A nanobody against phospholipase A2 inhibitor gamma subunit A

The nanobody covers a surface of β-strands and neighbouring loops on phospholipase A2 inhibitor gamma subunit A from Laticauda semifasciata, where aromatic and aliphatic side chains lie among polar groups. All structures and binding effects described here are model predictions, and experiments might show something different.

Target sequence: RSCEICHNFGADCESRAEECDSPEDQCGTVLLEVSQAPISFRTIHKNCFSSSLCKLERFDINIGHDSFMRGRIHCCDEEKCEGLQFPGLPLSLPNGYYCPGILGLFTVDSSEHEAICRGTETKCINIAGFRKERYPADIAYNIKGCVSSCPELSLSNRTHEEHRNDLIKVECTDASKIIPSE

Starting nanobody and initial lead: QVQLVESGGGLVQPGGSLRLSCAASGFPNGGLESHFLGWFRQAPGQGLEAVAAIIGPEGRTYYADSVKGRFTISRDNSKNTLYLQMNSLRAEDTAVYYCAALEFGPGSNLDFRQYWGQGTLVTVSS

Predicted structure:
Amino acid sequence: RSCEICHNFGADCESRAEECDSPEDQCGTVLLEVSQAPISFRTIHKNCFSSSLCKLERFDINIGHDSFMRGRIHCCDEEKCEGLQFPGLPLSLPNGYYCPGILGLFTVDSSEHEAICRGTETKCINIAGFRKERYPADIAYNIKGCVSSCPELSLSNRTHEEHRNDLIKVECTDASKIIPSE
Amino acid sequence: QVQLVESGGGLVQPGGSLRLSCAASGFPNGGLESHFLGWFRQAPGQGLEAVAAIIGPEGRTYYADSVKGRFTISRDNSKNTLYLQMNSLRAEDTAVYYCAALEFGPGSNLDFRQYWGQGTLVTVSS
């Protein structure tokens, strides 16, 4: 199967068609948005994707402190998988739950904070990536926050080279409830 | 392979200035403008602290509160070089400074790739 291949910041990228390594892969587009005020950016990635990533379809992580990370995944049986867009940001209200929050894309010692969950967010996610053999630290990134549902293990399945030490751990648990002081 | 090499560190008196450089090479796709680029520092006995970042084609910049107004991040895309201009240096700015880059991988799975330099020491002392 031949798919578009490219990535860049923004909502589009210049692509070329390439053959997928696996016959079971689908063509797809991933949009990612990362916001940690005042930093914000979007990226687009077009490639051959595994069925586990295609099944994820989306994720929305509320990191707290007006920070978030969200993704949209659209896979199809065609070389070009168009029409993917982010929805508007929801105007959800606090829902009485909280989780640890962190967006540590480059650091190991980032301090956790309390992320106030909103709307249907009743779970806490903890994503940690490890890249051994890289100074200065073993943990390459850590992302924690409130989510509405726990994803399947699709993110941990993206390393196909058994000799690489790029490991991804995903933990997802029930959020803590804020106890009102009557 | 991606390489980030810092230079320009050294000993400087309080109130002085230094300019750090980070020479980048080996990015598989695009130049500096296709990457999230940043400066980080680690003082003796301390954790790693984000100092400044510059991202995307527009070159949007961000600074830690502790350095805002004194430090300026910039890049020269034609030379694949990231800079940190440090003015009005203080003793608390003493640290090893690292440049770093974030990019998505070219494979069939989404991941965050991090690239780090070896660091350059800045000492601010009388």
């Amino acid at each position: 199967r031949s798919c578009e291949i490219c990535h860049n910041f923004g909502a589009d990228c210049e692509s070329r068609a390439e053959e997928c390594d696996s016959p079971e892969d689908q063509c797809g587009t991933v949009l990612l948005e990362v916001s940690q005020a005042p930093i914000s950016f979007r990226t687009i990635h077009k490639n051959c994707f595994s069925s586990s990533l295609c099944k994820l379809e989306r994720f929305d992580i509320n990191i707290g402190h007006d920070s978030f990370m969200r993704g949209r995944i659209h896979c199809c049986d065609e070389e070009k998988c168009e029409g993917l867009q982010f929805p508007g940001l929801p105007l959800s209200l606090p829902n009485g739950y909280y989780c640890p929050g962190i967006l540590g894309l480059f650091t190991v010692d980032s301090s956790e904070h309390e992320a106030i969950c909103r709307g249907t967010e009743t779970k806490c996610i903890n994503i940690a990536g490890f890249r051994k053999e890289r100074y200065p630290a073993d943990i390459a990134y850590n992302i924690k926050g409130c989510v509405s549902s726990c994803p399947e293990l699709s993110l941990s399945n993206r390393t196909h080279e058994e000799h690489r030490n790029d490991l991804i751990k995903v933990e997802c648990t029930d959020a803590s409830k804020i106890i009102p002081s009557e | 392979q991606v390489q980030l090499v810092e230079s320009g560190g050294g000993l400087v008196q309080p109130g002085g200035s230094l300019r750090l450089s980070c020479a980048a090479s080996g990015f598989p796709n695009g130049g500096l403008e296709s990457h999230f680029l940043g400066w980080f520092r680690q003082a003796p006995g301390q954790g790693l602290e984000a100092v400044a970042a510059i991202i995307g084609p527009e070159g949007r910049t961000y600074y830690a509160d502790s350095v805002k107004g004194r430090f300026t991040i910039s890049r020269d895309n034609s030379k694949n070089t990231l800079y940190l201009q440090m003015n009005s240096l203080r003793a608390e700015d003493t640290a090893v400074y690292y440049c770093a880059a974030l990019e998505f991988g070219p494979g069939s799975n989404l991941d965050f790739r991090q690239y780090w330099g070896q660091g350059t020491l800045v000492t601010v002392s009388s």

Residues are numbered sequentially along each chain, not by an antibody scheme. Every mutation is in the nanobody, and each mutant is built on the current lead and compared with it.

F36V/L102K is predicted to destabilize the complex. In CDR1, F36 lies against target I39, F41 and F106, whereas valine reaches only F106. In CDR3, K102 keeps the leucine's contact with target F106 and adds hydrogen bonds to the backbone of L105 and A140. The nanobody moves, and CDR2 loses contacts. Reduced hydrophobic cover may outweigh the new bonds, although the two mutations are not separated.

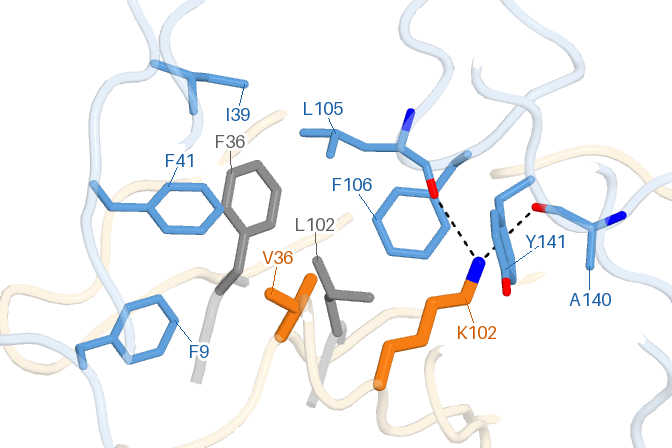
F36V/L102K near target I39, F41, L105, F106 and A140, with old side chains in gray, new ones in orange and target residues in blue. Each close-up shows one of several predicted models, with close polar atoms joined by dashes; only those that persist from model to model count as bonds in the text.

N29S/Q114N leaves predicted binding about the same. In CDR1, S29 forms a hydrogen bond to target H7, which the asparagine simply rests against. In CDR3, N114 reproduces the glutamine's bonds to the target backbone at L105 and A140, so the shorter amide appears able to do the same job as the nanobody resettles.

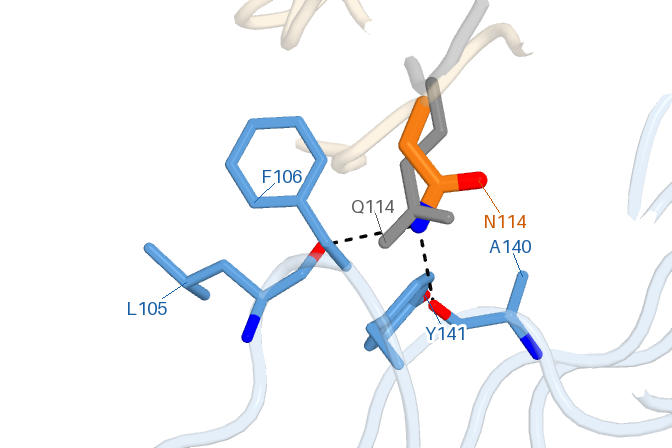
Q114N beside target L105, F106, A140 and Y141.

N29E is expected neither to help nor to hurt. The glutamate gives up the contact with target H7 and only grazes R16, suggesting that little depends on the asparagine at this position.

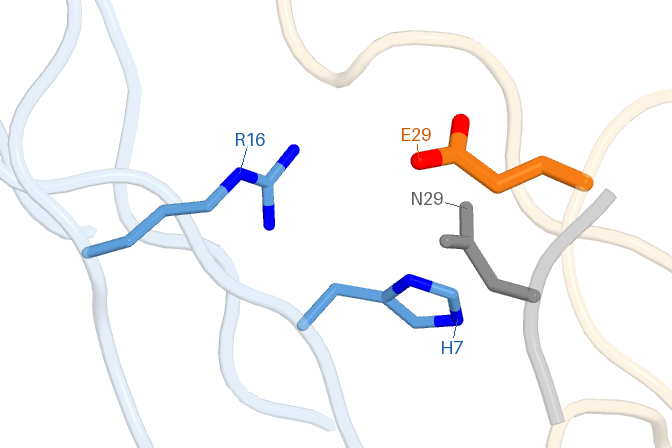
N29E with target H7 and R16.

The F36A mutant is less likely to bind, by the model. Alanine touches target F9 but loses I39, F41 and F106, and the nanobody sits differently. A methyl group probably cannot fill the space that the ring occupies among these hydrophobic side chains. The current lead keeps F36.

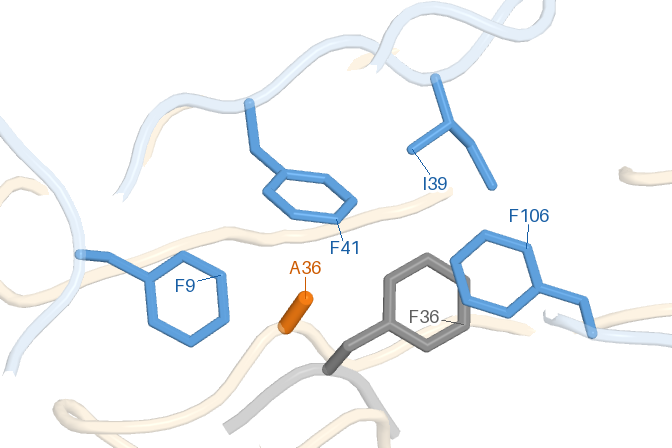
F36A among target F9, I39, F41 and F106.

With N109S, predicted binding is essentially unchanged. This CDR3 position moves from target R158 to the strand residue V30 as the nanobody repositions. A small polar side chain may have little to gain from meeting a valine.

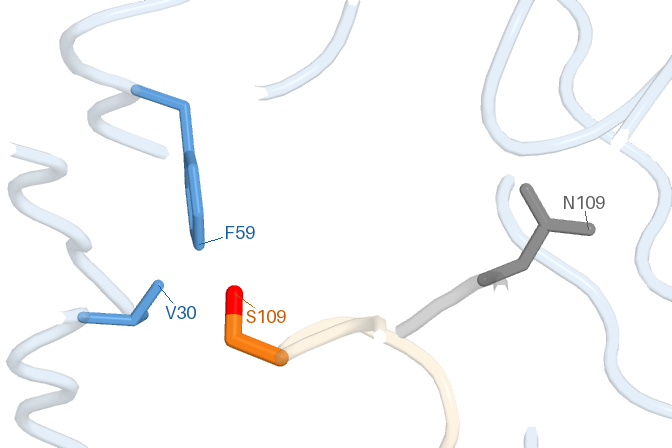
N109S near target V30 and F59, with the old binder laid onto the new pose.

N109P is predicted to stabilize the complex greatly, and the mutant becomes the current lead. Proline also trades target R158 for V30. In the altered binding position, nanobody F36 meets target F9, nanobody P57 meets target N8, and the backbone of nanobody F104 bonds to target H7. Since serine reaches V30 too, that contact alone is not the explanation. Proline's nonpolar ring may suit the valine better, and its restricted backbone may hold CDR3 in a favorable shape.

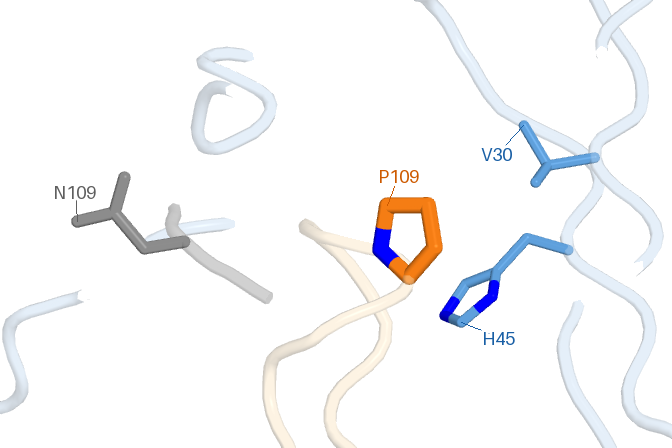
N109P near target V30 and H45, with the old binder laid onto the new pose.

Q114I is expected to hurt, though with some doubt, and is not kept. Isoleucine lies against target F106 and Y141, but its side chain cannot make the glutamine's hydrogen bonds to the backbone of L105 and A140. Those backbone groups seem to prefer a polar partner despite their aromatic surroundings.

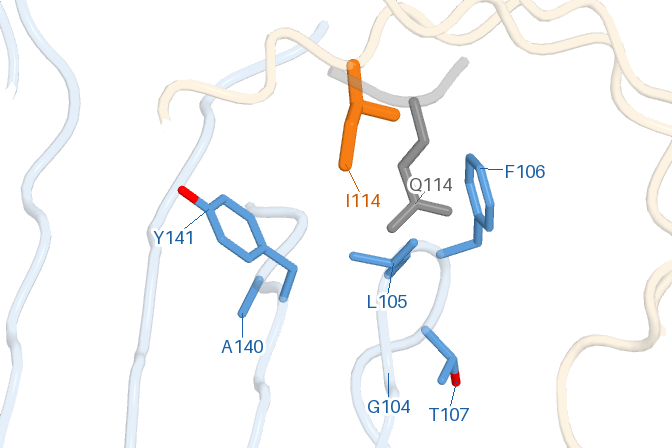
Q114I beside target L105, F106, A140 and Y141.

For N29F/F104L, predicted binding is stronger, and both mutations pass into the current lead. Position 29 remains peripheral, brushing target H163 instead of H7. In CDR3, L104 retains the backbone bond to target H7 and the contacts with H7, N8, F9 and T43, but loses H45. Nanobody P109 now also touches target H45 and F49. The smaller leucine may let the loop settle against the strands, but neither mutation is tested alone.

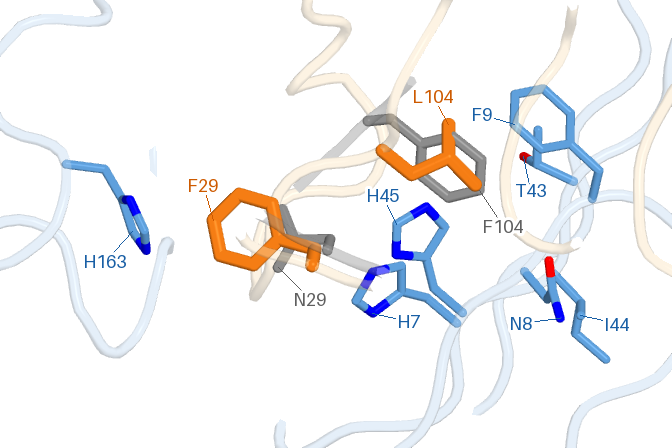
N29F/F104L with target H7, N8, F9, T43, H45 and H163.

I55V makes no clear difference to predicted binding. In CDR2, isoleucine touches target F9 and F41, while the shorter valine reaches only F9. The F41 contact is either dispensable or offset by changes elsewhere, including a new salt bridge from nanobody D111 to target R131. I55 stays.

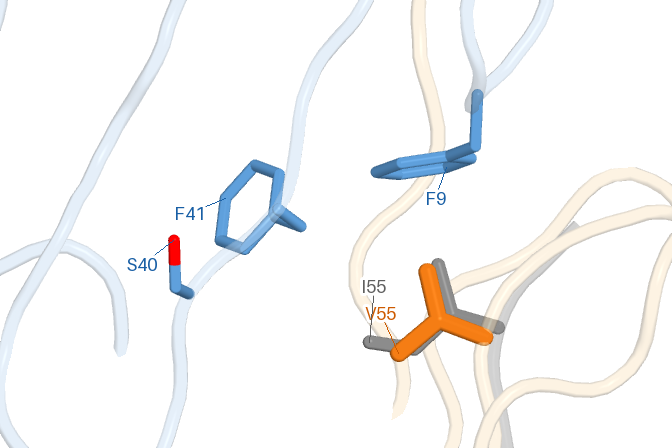
I55V next to target F9, S40 and F41.

The P109W mutant is about as likely to bind as the current lead, by the model. Proline contacts target V30, H45 and F49. Tryptophan spreads across target V30, L32, H45, L53, F59 and L153 and forms a hydrogen bond to N157. There is evidently room for a large ring, whose extra burial may only compensate for the loss of proline's rigidity. P109 is retained.

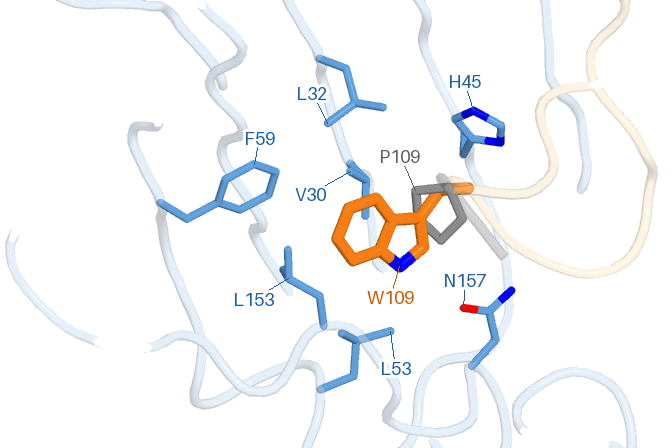
P109W among target V30, L32, H45, L53, F59, L153 and N157.

H35K/R60D leaves the predicted stability of the complex much as it is, and is not carried forward. CDR1 position 35 makes only glancing contact with target F9 as either residue. In CDR2, R60 bonds to the backbone of target S40, while aspartate finds no lasting partner. That bond appears to be expendable.

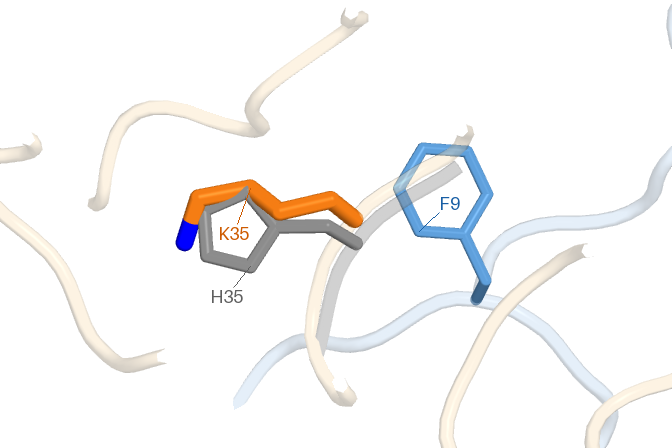
H35K beside target F9.

L104T is expected to be neutral. Threonine keeps the backbone bond to target H7 and the contact with T43, and exchanges the leucine's packing against H7, N8 and F9 for a hydrogen bond to H45. The backbone of nanobody G105 also bonds to target H45. Polar gains plausibly balance nonpolar losses, and the current lead keeps L104.

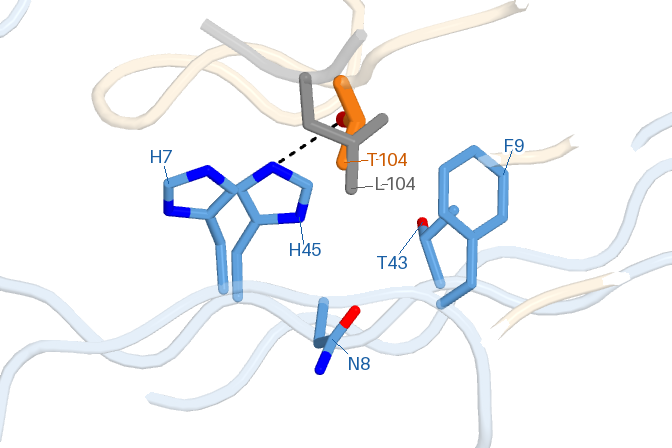
L104T with target H7, N8, F9, T43 and H45.

The L110F/Q114N mutant is more likely to bind, by the model, and becomes the current lead. In CDR3, F110 keeps the leucine's contact with target I127 and its backbone bond to Y141, but leaves L153 and I168 for the aromatic F59. Nanobody N114 holds on to the target L105 backbone, loses the bond to A140, touches F106 and bonds to R131. Q114N is also part of an earlier neutral pair, which hints at a role for the new ring, but the background differs and either mutation could contribute.

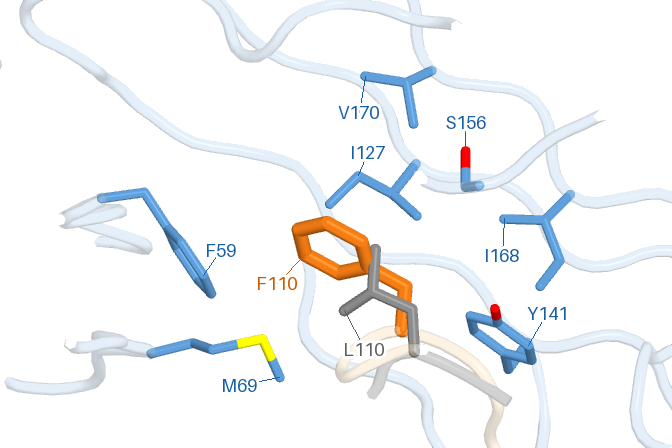
L110F among target F59, M69, I127, Y141 and I168.

With H35M/F36R, predicted binding holds level, and neither mutation is kept. M35, like histidine, only skims target F9. R36 preserves the phenylalanine's contacts with target F9, I39, F41 and F106, presumably through its long aliphatic stem and flat guanidinium group. Set beside the alanine and valine mutants, this suggests that reach matters more than aromaticity at position 36.

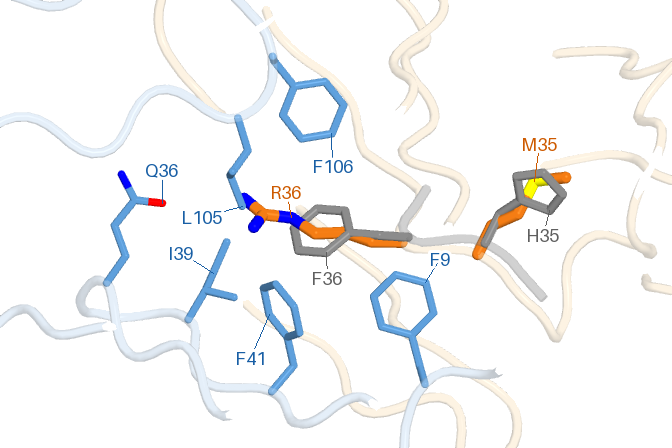
H35M/F36R near target F9, I39, F41 and F106.

The best design overall is N29F/F104L/N109P/L110F/Q114N, whose predicted binding is far stronger than that of the starting nanobody and whose interface is modelled with confidence.

Final sequence: QVQLVESGGGLVQPGGSLRLSCAASGFPFGGLESHFLGWFRQAPGQGLEAVAAIIGPEGRTYYADSVKGRFTISRDNSKNTLYLQMNSLRAEDTAVYYCAALELGPGSPFDFRNYWGQGTLVTVSS

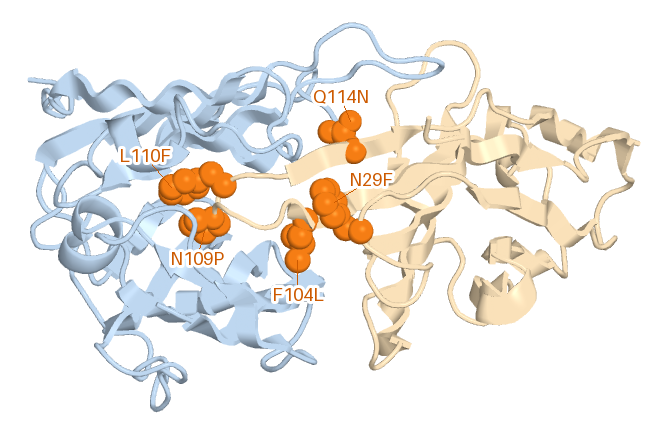
The whole final complex, with the target in pale blue, the nanobody in pale orange and the side chains that differ from the start as orange spheres.

On this target, the predictions favor a binder that covers the hydrophobic side chains and supplies hydrogen bonds around them, chiefly through CDR3. Proline at nanobody position 109, against target V30, gives the clearest single gain over asparagine, and tryptophan does about as well in a later background. Large hydrophobic residues suit nanobody position 110, facing target F59 and I127, and position 112, whose unvaried phenylalanine meets target L32, M69, L105 and Y141. Position 114 favors an amide that can bond to the target L105 backbone. Position 104 accepts leucine or threonine, with its backbone bonded to target H7. In CDR1, position 36 calls for a side chain long enough to span target F9, I39, F41 and F106.

The predictions argue against small residues at 36, asparagine or serine at 109, and probably a purely nonpolar side chain at 114. Nanobody positions 29, 35, 55 and 60 appear tolerant of the mutations tried, and a broader set of contacts does not by itself mean stronger predicted binding.